# Substitutions in a nanobody against the MCM-like protein MJ0961

The target was MJ0961 from *Methanocaldococcus jannaschii*, possibly a single domain of it: RNEELIETLNELGRKKNIIDILSNYLISQIKGYELVKKAIFLQQIKGAFKFLPDGTPLRRDSHILLITDPGIGKSTMLRRIARLFPQNAYASVTTATGGGLTAIVTREATEIGDGWVVKPGVFVRANEGTACIDELTVDKNVMKYILEAMESQTIHVNKGGINVKLPARCAVLAACNPKRGRFDRNLTVIEQIDIPAPLLSRFDLIFPLMDKPNRKSDEEIAEHILNTHIETATKDYKILGAIDIDGITVDEKLLKYYIIYARSCAYIEENQDLYLGEFDETKLIMPYLTDKAKKMIKKYYLEMRKLGEGDNPIPITARQLEAIIRIAEMHAKARLSDKVEDVDAEVAISIIDDCLKQVAYD

The starting binder was a 121-residue nanobody: EVQLVESGGGVVQPGGSLRLSCAASGFTFSSYTLYWYRQAAGIERELIASIDTGGSTNYVDSVKGRFTISRDNSENTMYLQMNSLRAEDTGLYYCATDYYDFLTGSEYDYWGQGTLVTVSS

In silico complex, binder last:
């Protein structure tokens, strides 16, 4: 059985367009937005596990911010991702507290007195997974807790004799509306973002999603919504919406297996011995950056830095370079490759370039 | 200014019922865990029930099945429904809340003045 599953997963990985197919399947409730769906799918794959010589892990997660007009389906996307894995979590800032996002420390009664109990918040529950944060800009006080959690990736609790550090190493998928509730076409995207610069800089990818009138797109969206209601009304005890890819039936379960298989790099034969014996994650083999991919990424970074020369302060920094590398690693893993090649770099650059052009120059 | 004001205490026969209320003001009620404590004569206060921000409850064994804690965030009020009362339930009942700010490490404890419950023939 496990051998048959691995053969199936490897066969899927050889399909040229597998990433496009799986990303659309992952978020099948919403029509369109293929680049956003791809970014979110790659986020679930995660970047390469890499460590500094002292054993400190390097960040492998990319953070995504969706800034949308009402009715686009941002909450649907976030809730879908939150349900994907047990270690993914969802919160809306409208109902969240700082403690609900980080940690709540309460007393609970016992027959011998009371005791302090630490209840993990969303960022702690999402450790090694994805924290889906909806309505990010509704409460500015709550933003402070989000920024701290993203910066430190730990939650320190020192109360009632409890002194613990709770890990909160998670990817963030966040969503909000523009300052005025919807995009104003007379303003740039950047002018309409109501997020302090320190927090905004933590997001590798910022996607503005505007509700533009388009008769063909509106018809496709309406048909998709109607078909979804028909399918859910006929659903019984089975998962509907499985797709066929060249004779392979892909359902929710197989999608999850594929993501884990790619994320763990278990498709790399050298790693299989590590999972059978003494496991040391610092010895995992990860896709490596080929010279061709490195040169392509470096060229793009330097070109974007040149565009920022003069009086125009372009925010292209080493963070963006690292983000491009992480996304290229995610793409290589998603196609089950042991190498980060020029095709991976092209996709990573395309995603970053599209985000930058929409936010900074549009 | 933070205030917690208990009400609903009184004298009741064994086997009877009382409903205590705790009206809160001066803070964001929905963000805090709420507690009922009781203190019998000559005994230290004991925590008997708690309800967190998500509505999850906890009770000391001696009151399980008899007492029910609840909260109404729209009215900033916490309740304790006490059924099947016993003589040993007699005491001063306090509502309380505490707060821990993970960003600053600040802790705040707030207490009401208490309401007296007497269970006697």
């Amino acid at each position: 059985r496990n051998e048959e599953l691995i053969e199936t997963l490897n066969e899927l990985g050889r399909k040229k367009n597998i990433i496009d197919i799986l990303s659309n399947y992952l978020i099948s409730q919403i029509k369109g937005y293929e680049l956003v769906k791809k970014a979110i799918f790659l986020q679930q794959i995660k970047g390469a596990f890499k460590f500094l010589p002292d054993g400190t892990p390097l960040r492998r997660d990319s953070h995504i911010l969706l800034i949308t007009d009402p009715g686009i389906g941002k909450s649907t996307m976030l809730r879908r991702i939150a349900r994907l894995f047990p270690q993914n979590a969802y919160a809306s800032v409208t109902t969240a507290t700082g403690g609900g996002l980080t940690a709540i420390v309460t007393r609970e009664a016992t027959e011998i007195g009371d005791g302090w109990v630490v209840k993990p918040g969303v960022f702690v529950r999402a450790n090694e997974g994805t924290a889906c944060i909806d309505e990010l800009t509704v409460d500015k006080n709550v933003m402070k807790y989000i920024l701290e959690a993203m910066e430190s990736q730990t939650i320190h609790v020192n109360k009632g004799g409890i002194n613990v550090k709770l890990p909160a190493r998670c990817a963030v998928l966040a969503a909000c509306n523009p300052k005025r509730g919807r995009f104003d076409r007379n303003l740039t995207v950047i002018e309409q973002i109501d997020i302090p610069a320190p927090l905004l800089s933590r997001f590798d990818l910022i996607f503005p999603l505007m509700d533009k009138p388009n008769r063909k797109s509106d018809e496709e969206i309406a048909e998709h919504i109607l078909n979804t209601h028909i399918e859910t009304a006929t659903k019984d005890y089975k998962i509907l919406g499985a797709i066929d890819i060249d004779g392979i039936t892909v359902d929710e379960k197989l999608l999850k297996y594929y993501i884990i298989y790619a994320r763990s790099c278990a498709y790399i034969e050298e790693n299989q011995d590590l999972y059978l014996g003494e496991f040391d994650e610092t010895k995992l083999i990860m896709p490596y950056l080929t010279d061709k991919a490195k040169k392509m990424i470096k060229k793009y970074y330097l070109e974007m830095r040149k565009l920022g020369e003069g009086d125009n302060p372009i925010p292209i920094t080493a963070r963006q370079l690292e983000a491009i590398i992480r996304i290229a690693e995610m793409h290589a893993k998603a196609r089950l490759s042991d190498k980060v090649e020029d095709v991976d770099a092209e996709v990573a650059i395309s995603i970053i370039d599209d985000c930058l052009k929409q936010v900074a120059y549009d | 200014e933070v205030q917690l004001v208990e009400s609903g205490g009184g004298v009741v026969q064994p086997g009877g019922s009382l409903r205590l209320s705790c009206a809160a003001s001066g803070f964001t009620f929905s963000s805090y865990t709420l507690y009922w404590y009781r203190q019998a004569a000559g005994i230290e206060r004991e925590l008997i029930a708690s309800i967190d921000t998500g509505g999850s409850t906890n009770y000391v064994d001696s009151v399980k099945g008899r007492f029910t804690i609840s909260r109404d965030n729209s009215e900033n009020t916490m309740y304790l429904q006490m059924n099947s009362l016993r003589a040993e339930d007699t005491g001063l009942y306090y509502c309380a809340t505490d707060y821990y700010d993970f960003l600053t490490g600040s802790e705040y404890d707030y207490w009401g003045q208490g309401t007296l419950v007497t269970v006697s023939s």

Residues are numbered sequentially along each chain, without an antibody scheme. All structures and binding outcomes came from computed models of the complex, and none was measured.

The site combined strands with a neighboring helix. The binder's CDR1, CDR2 and framework lay along target Thr106 to Glu111, while CDR3 met the helix bearing target Tyr145 and the strand ending at target Lys159. Each trial was compared with the incumbent, the best design up to that point.

## Trial 1: S31D, T33A and S56D

In CDR1, Ser31 grazed target Thr97 and Thr33 rested against target Thr106; Ser56 in CDR2 had no steady partner. What these substitutions did to predicted binding was leave it about as it was, so none was kept. Asp31 and Ala33 retained the old contacts, and Asp56 only brushed target Lys119.

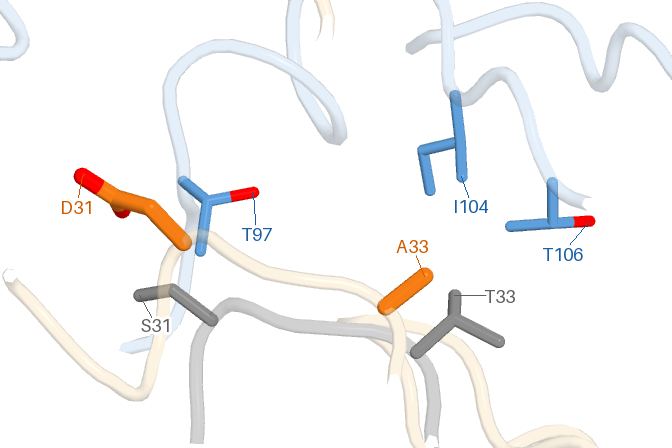
S31D and T33A near target Thr97, Ile104 and Thr106, with old side chains gray, new ones orange and target residues blue. Throughout, dashed lines are the polar contacts of just the one model drawn; a bond that most other predictions lack is treated as absent in the text.

## Trial 2: Y35W, T53V and D101I

Tyr35 in CDR1 lay against target Arg107 and hydrogen-bonded to its backbone. Thr53 in CDR2 skimmed target Ile104, and Asp101 in CDR3 hydrogen-bonded to target Tyr145. Relative to the incumbent, predicted affinity was greatly lowered, and the variant was discarded. It could not be placed reliably on the target. Removing hydrogen-bonding groups was a plausible cause, though no substitution could be singled out.

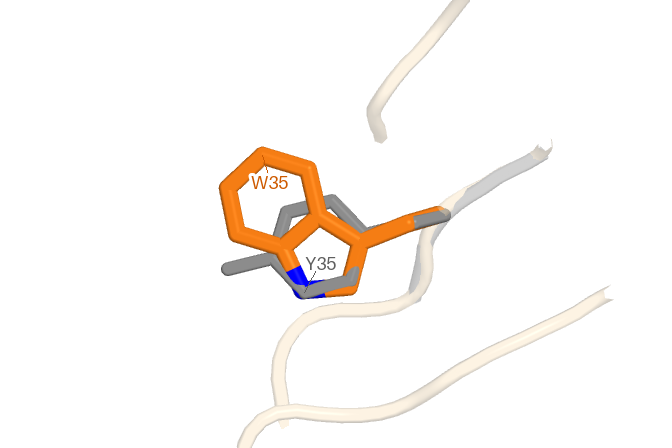
Y35W, with the old binder superimposed on the new pose and no target residue near enough to draw.

## Trial 3: Y108F

Tyr108 in CDR3 made no lasting target contact. Introduced into the binder, Y108F gave a predicted affinity that was essentially conserved, and the incumbent stayed. Phenylalanine found no partner either, suggesting that the hydroxyl mattered little.

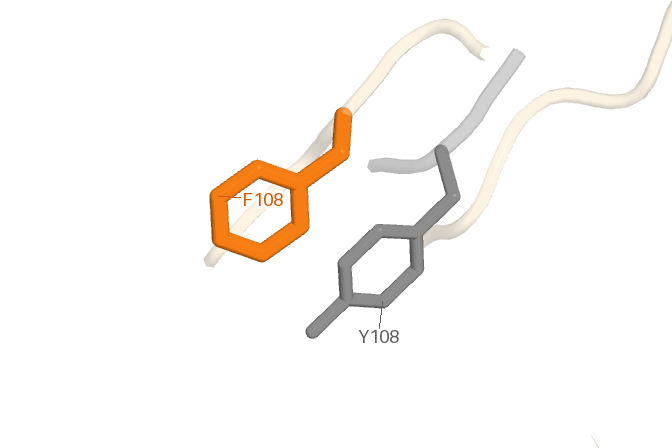
Y108F, with no target residue close enough to show.

## Trial 4: S31D, S56D and Y100W

Binder Ser31 grazed target Thr97, and Ser56 was unengaged. Tyr100 in CDR3 contacted target Asn158 and Lys159, hydrogen-bonding to the former's backbone. Our calculations indicated that these substitutions favored complex formation, and all three entered the incumbent.

Trp100 lost the hydrogen bond but spread across target Val105, His156, Val157 and Lys159, while the aspartates made only glancing contacts. Broader packing may have helped, but the tryptophan was not tested alone.

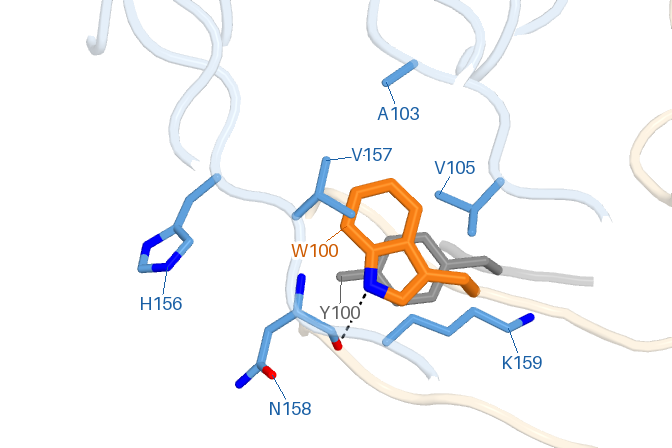
Y100W among target Ala103, Val105 and His156 to Lys159.

## Trial 5: D61K and W100Y

Framework Asp61 had no steady contact in the incumbent, and Trp100 covered the patch around target Val157. Together, D61K and W100Y made the nanobody a roughly equivalent binder in the predictions, and neither was adopted. Lys61 was unengaged, while Tyr100 recovered its bond to the backbone of target Asn158. Either aromatic residue apparently suited this patch.

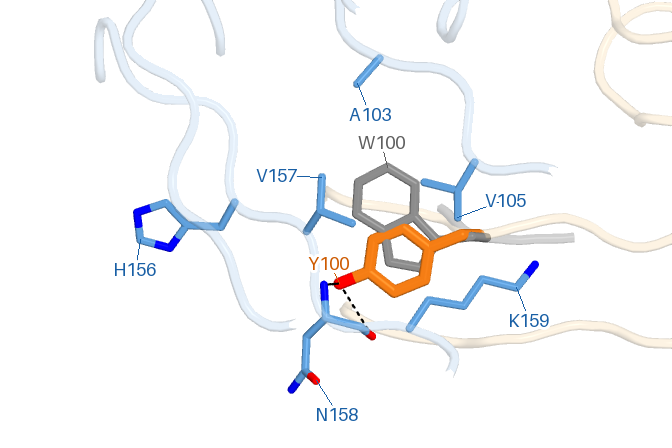
W100Y beside target Val105 and His156 to Lys159.

## Trial 6: D31S and D98Y

Binder Asp31 brushed target Thr97. Asp98 in CDR3 lay against target Trp116 and formed a salt bridge with target Lys159. What the pair of substitutions did to predicted binding was weaken it, so the incumbent stood.

Tyr98 contacted target Arg107 and Trp116 but could not supply the salt bridge. Although new contacts appeared elsewhere, binder Thr33 and Leu47 lost packing along target Thr106 to Glu108. A bulky, neutral ring may have both removed an attraction and shifted the binder.

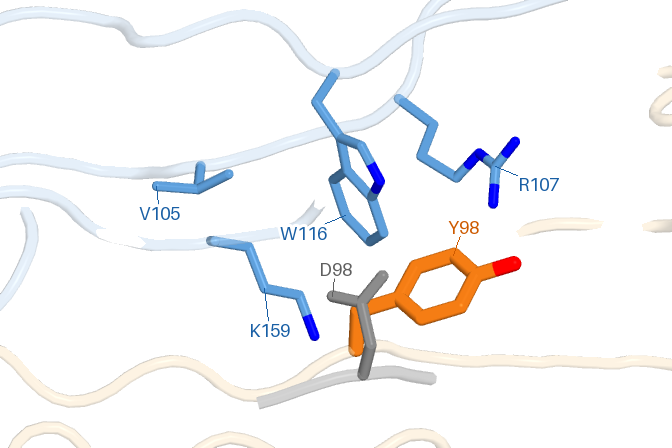
D98Y with target Val105, Arg107, Trp116 and Lys159.

## Trial 7: T33L and E107F

Binder Thr33 touched target Thr106, and Glu107 in CDR3 lay against target Lys159. Consider replacing both with larger hydrophobic residues. Relative to the incumbent, computed affinity was sharply lowered, and both were dropped. No dependable model of the complex emerged, so crowding by leucine or loss of an acid beside the lysine remained conjectures.

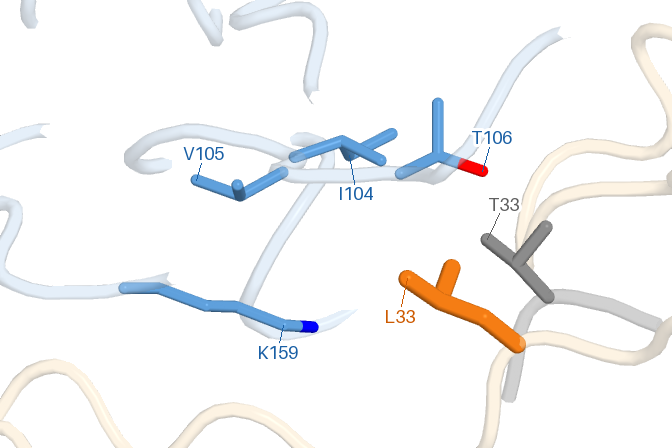
T33L near target Ile104, Val105, Thr106 and Lys159.

## Trial 8: W100Y and S106R

Binder Trp100 still covered the patch around target Val157, while Ser106 in CDR3 had no stable partner. Introduced together, W100Y and S106R gave an improved predicted affinity and were carried forward.

Tyr100 now hydrogen-bonded to the backbones of target His156 and Asn158 and packed against target Val105, Val157, Asn158 and Lys159, although binder Phe102 lost contact with target Tyr145. Because W100Y had brought no gain alongside D61K, Arg106 probably contributed. It made no steady contact, so any effect may have come through loop shape or longer-range electrostatics.

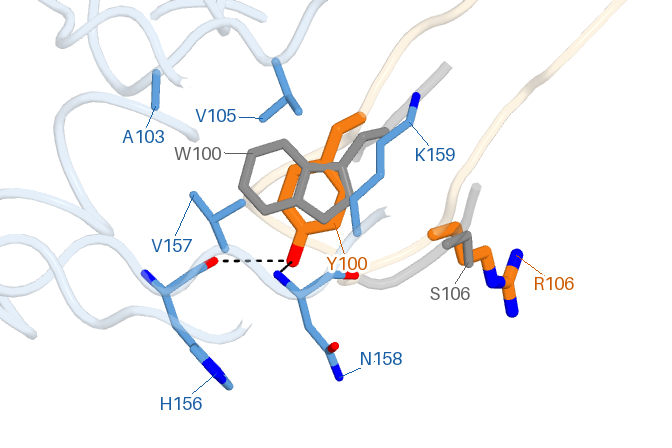
W100Y and S106R with target Val105 and His156 to Lys159.

## Trial 9: S30R, G54Y and D61K

Ser30 in CDR1 lightly touched target Thr97; Gly54 in CDR2 and framework Asp61 were unengaged. Our calculations indicated that the combination was about neutral toward complex formation, and it was not retained.

Arg30 reached target Ala96, Thr97 and Asp139, and Tyr54 met target Gly100 and Ile104. Binder Phe102 also gained packing, but Leu47 and Tyr100 lost some. Gains and losses may have offset each other.

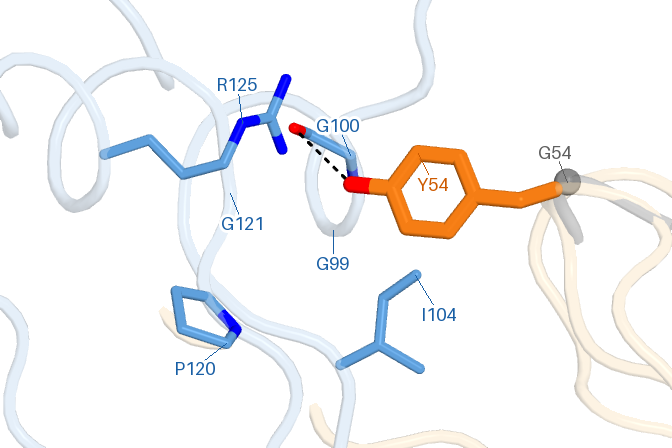
G54Y near target Gly99, Gly100, Ile104 and Arg125.

## Trial 10: T33I and R106S

Binder Thr33 rested on target Thr106, and binder Arg106 lacked a steady partner. Relative to the incumbent, these substitutions made the nanobody a slightly poorer predicted binder, and they were set aside. Ile33 added contact with target Ile104, while binder Tyr100 lost contact with target Val105. The small decline could have reflected either this rearrangement or the missing arginine.

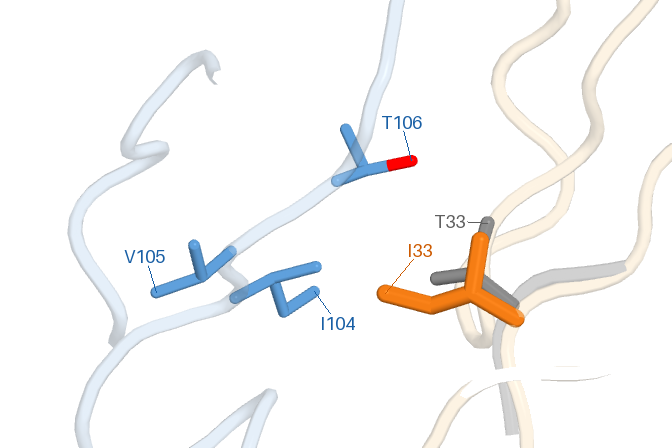
T33I beside target Ile104, Val105 and Thr106.

## Trial 11: T53I and R106T

Binder Thr53 skimmed target Thr97 and Ile104, while Arg106 remained unengaged. What the substitutions did to modeled binding was weaken it slightly, leaving the incumbent in place. Ile53 packed more fully against both residues, and binder Tyr99 traded its hydrogen bond with target Tyr145 for one from its backbone to target Lys159. A second decline without Arg106 suggested, without proving, that the arginine was useful.

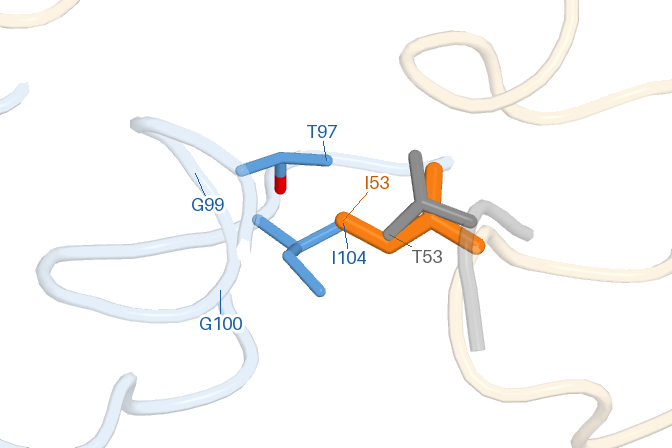
T53I with target Thr97, Gly99, Gly100 and Ile104.

## Trial 12: S30R

Consider S30R alone, replacing the serine that grazed target Thr97. Relative to the incumbent, predicted affinity was raised, and the substitution was kept.

Arg30 formed a salt bridge with target Asp139 and a hydrogen bond to the backbone of target Ala96, while binder Phe102 regained contact with target Tyr145. The long, positive side chain apparently reached partners that serine could not. Its companions in trial 9 had probably masked this benefit.

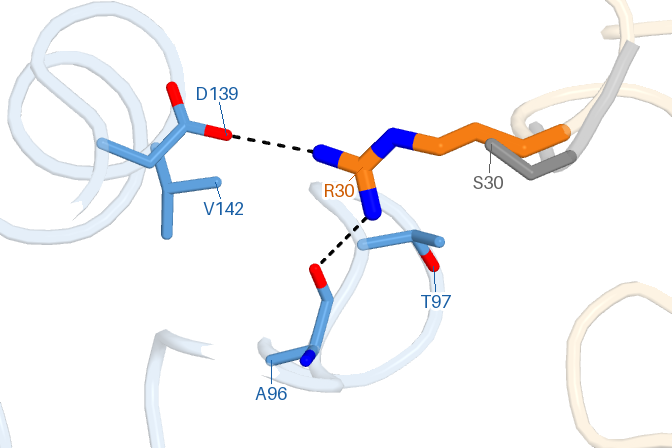
S30R among target Ala96, Thr97, Asp139 and Val142.

## Trial 13: R30S, F102W and L103Y

Binder Arg30 engaged target Ala96 and Asp139. In CDR3, Phe102 nestled among target Thr102, Tyr145, Glu148 and Ile155, and Leu103 lay against target Lys144, Tyr145 and Glu148. Introduced together, the substitutions gave a severely compromised predicted affinity and were rejected.

Ser30 lost the arginine's bonds, and Tyr103 lost contact with target Lys144. Trp102 kept the old packing and added a hydrogen bond to target Thr102. Reversing S30R probably explained part of the fall, and the larger rings may have fitted the helix poorly.

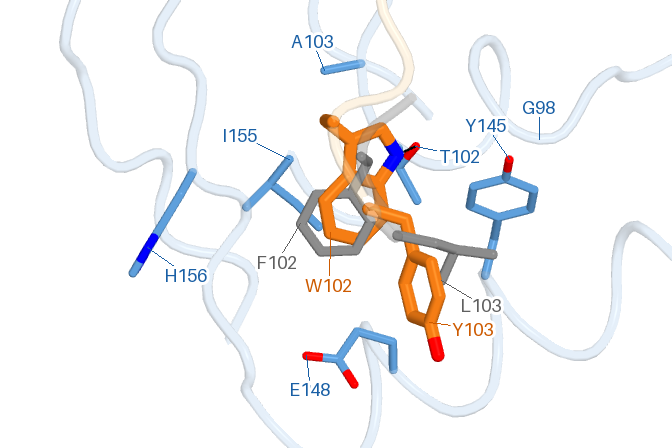
F102W and L103Y with target Thr102, Tyr145, Glu148 and Ile155.

## Trial 14: Y99L

Tyr99 in CDR3 hydrogen-bonded to target Tyr145. Our calculations indicated that Y99L strongly disfavored complex formation, so tyrosine stayed.

Leu99 had no steady partner. Despite gains outside CDR3, binder Asp98 lost contact with target Trp116, and binder Tyr100 with target Val105 and His156. Tyr99 therefore seemed to position its neighbors as well as provide a hydrogen bond.

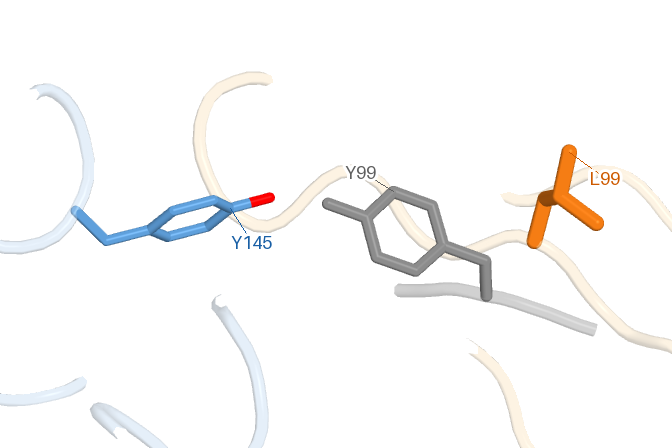
Y99L beside target Tyr145.

## The design with S30R, S31D, S56D and S106R

The best design came from trial 12 and was predicted to bind far better than the start, with moderate confidence in its modeled interface.

Its sequence was: EVQLVESGGGVVQPGGSLRLSCAASGFTFRDYTLYWYRQAAGIERELIASIDTGGDTNYVDSVKGRFTISRDNSENTMYLQMNSLRAEDTGLYYCATDYYDFLTGREYDYWGQGTLVTVSS

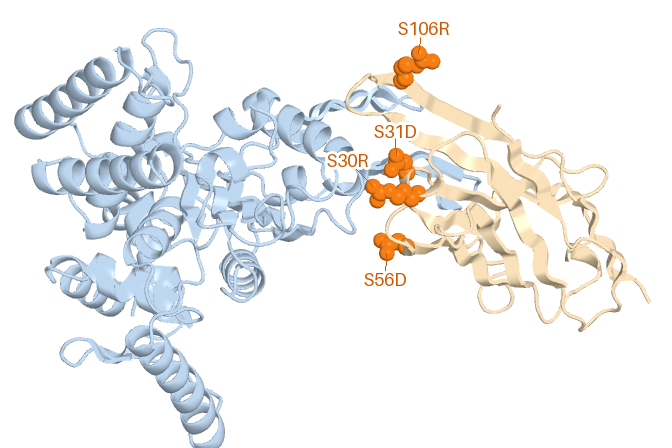
The final complex, with the target pale blue, the binder pale orange and side chains that differ from the start as orange spheres.

The predictions favored an interface built around CDR3: tyrosine at 99 bonding to target Tyr145, and an aromatic residue at 100 against the strand around target Val157. They also favored arginine at 30, within reach of target Asp139. Arginine at 106 appeared to help indirectly, while the value of binder Asp31 and Asp56 remained unresolved.

Grouped substitutions gave less certain support for keeping binder Asp101, Phe102 and Leu103 against the helix, acids at 98 and 107 near target Lys159, and Tyr35 with a small residue at 33 along the strand bearing target Thr106. The predictions argued against replacing Tyr99 with leucine and, more tentatively, against enlarging well-packed side chains or exchanging bonded polar groups for hydrophobic bulk.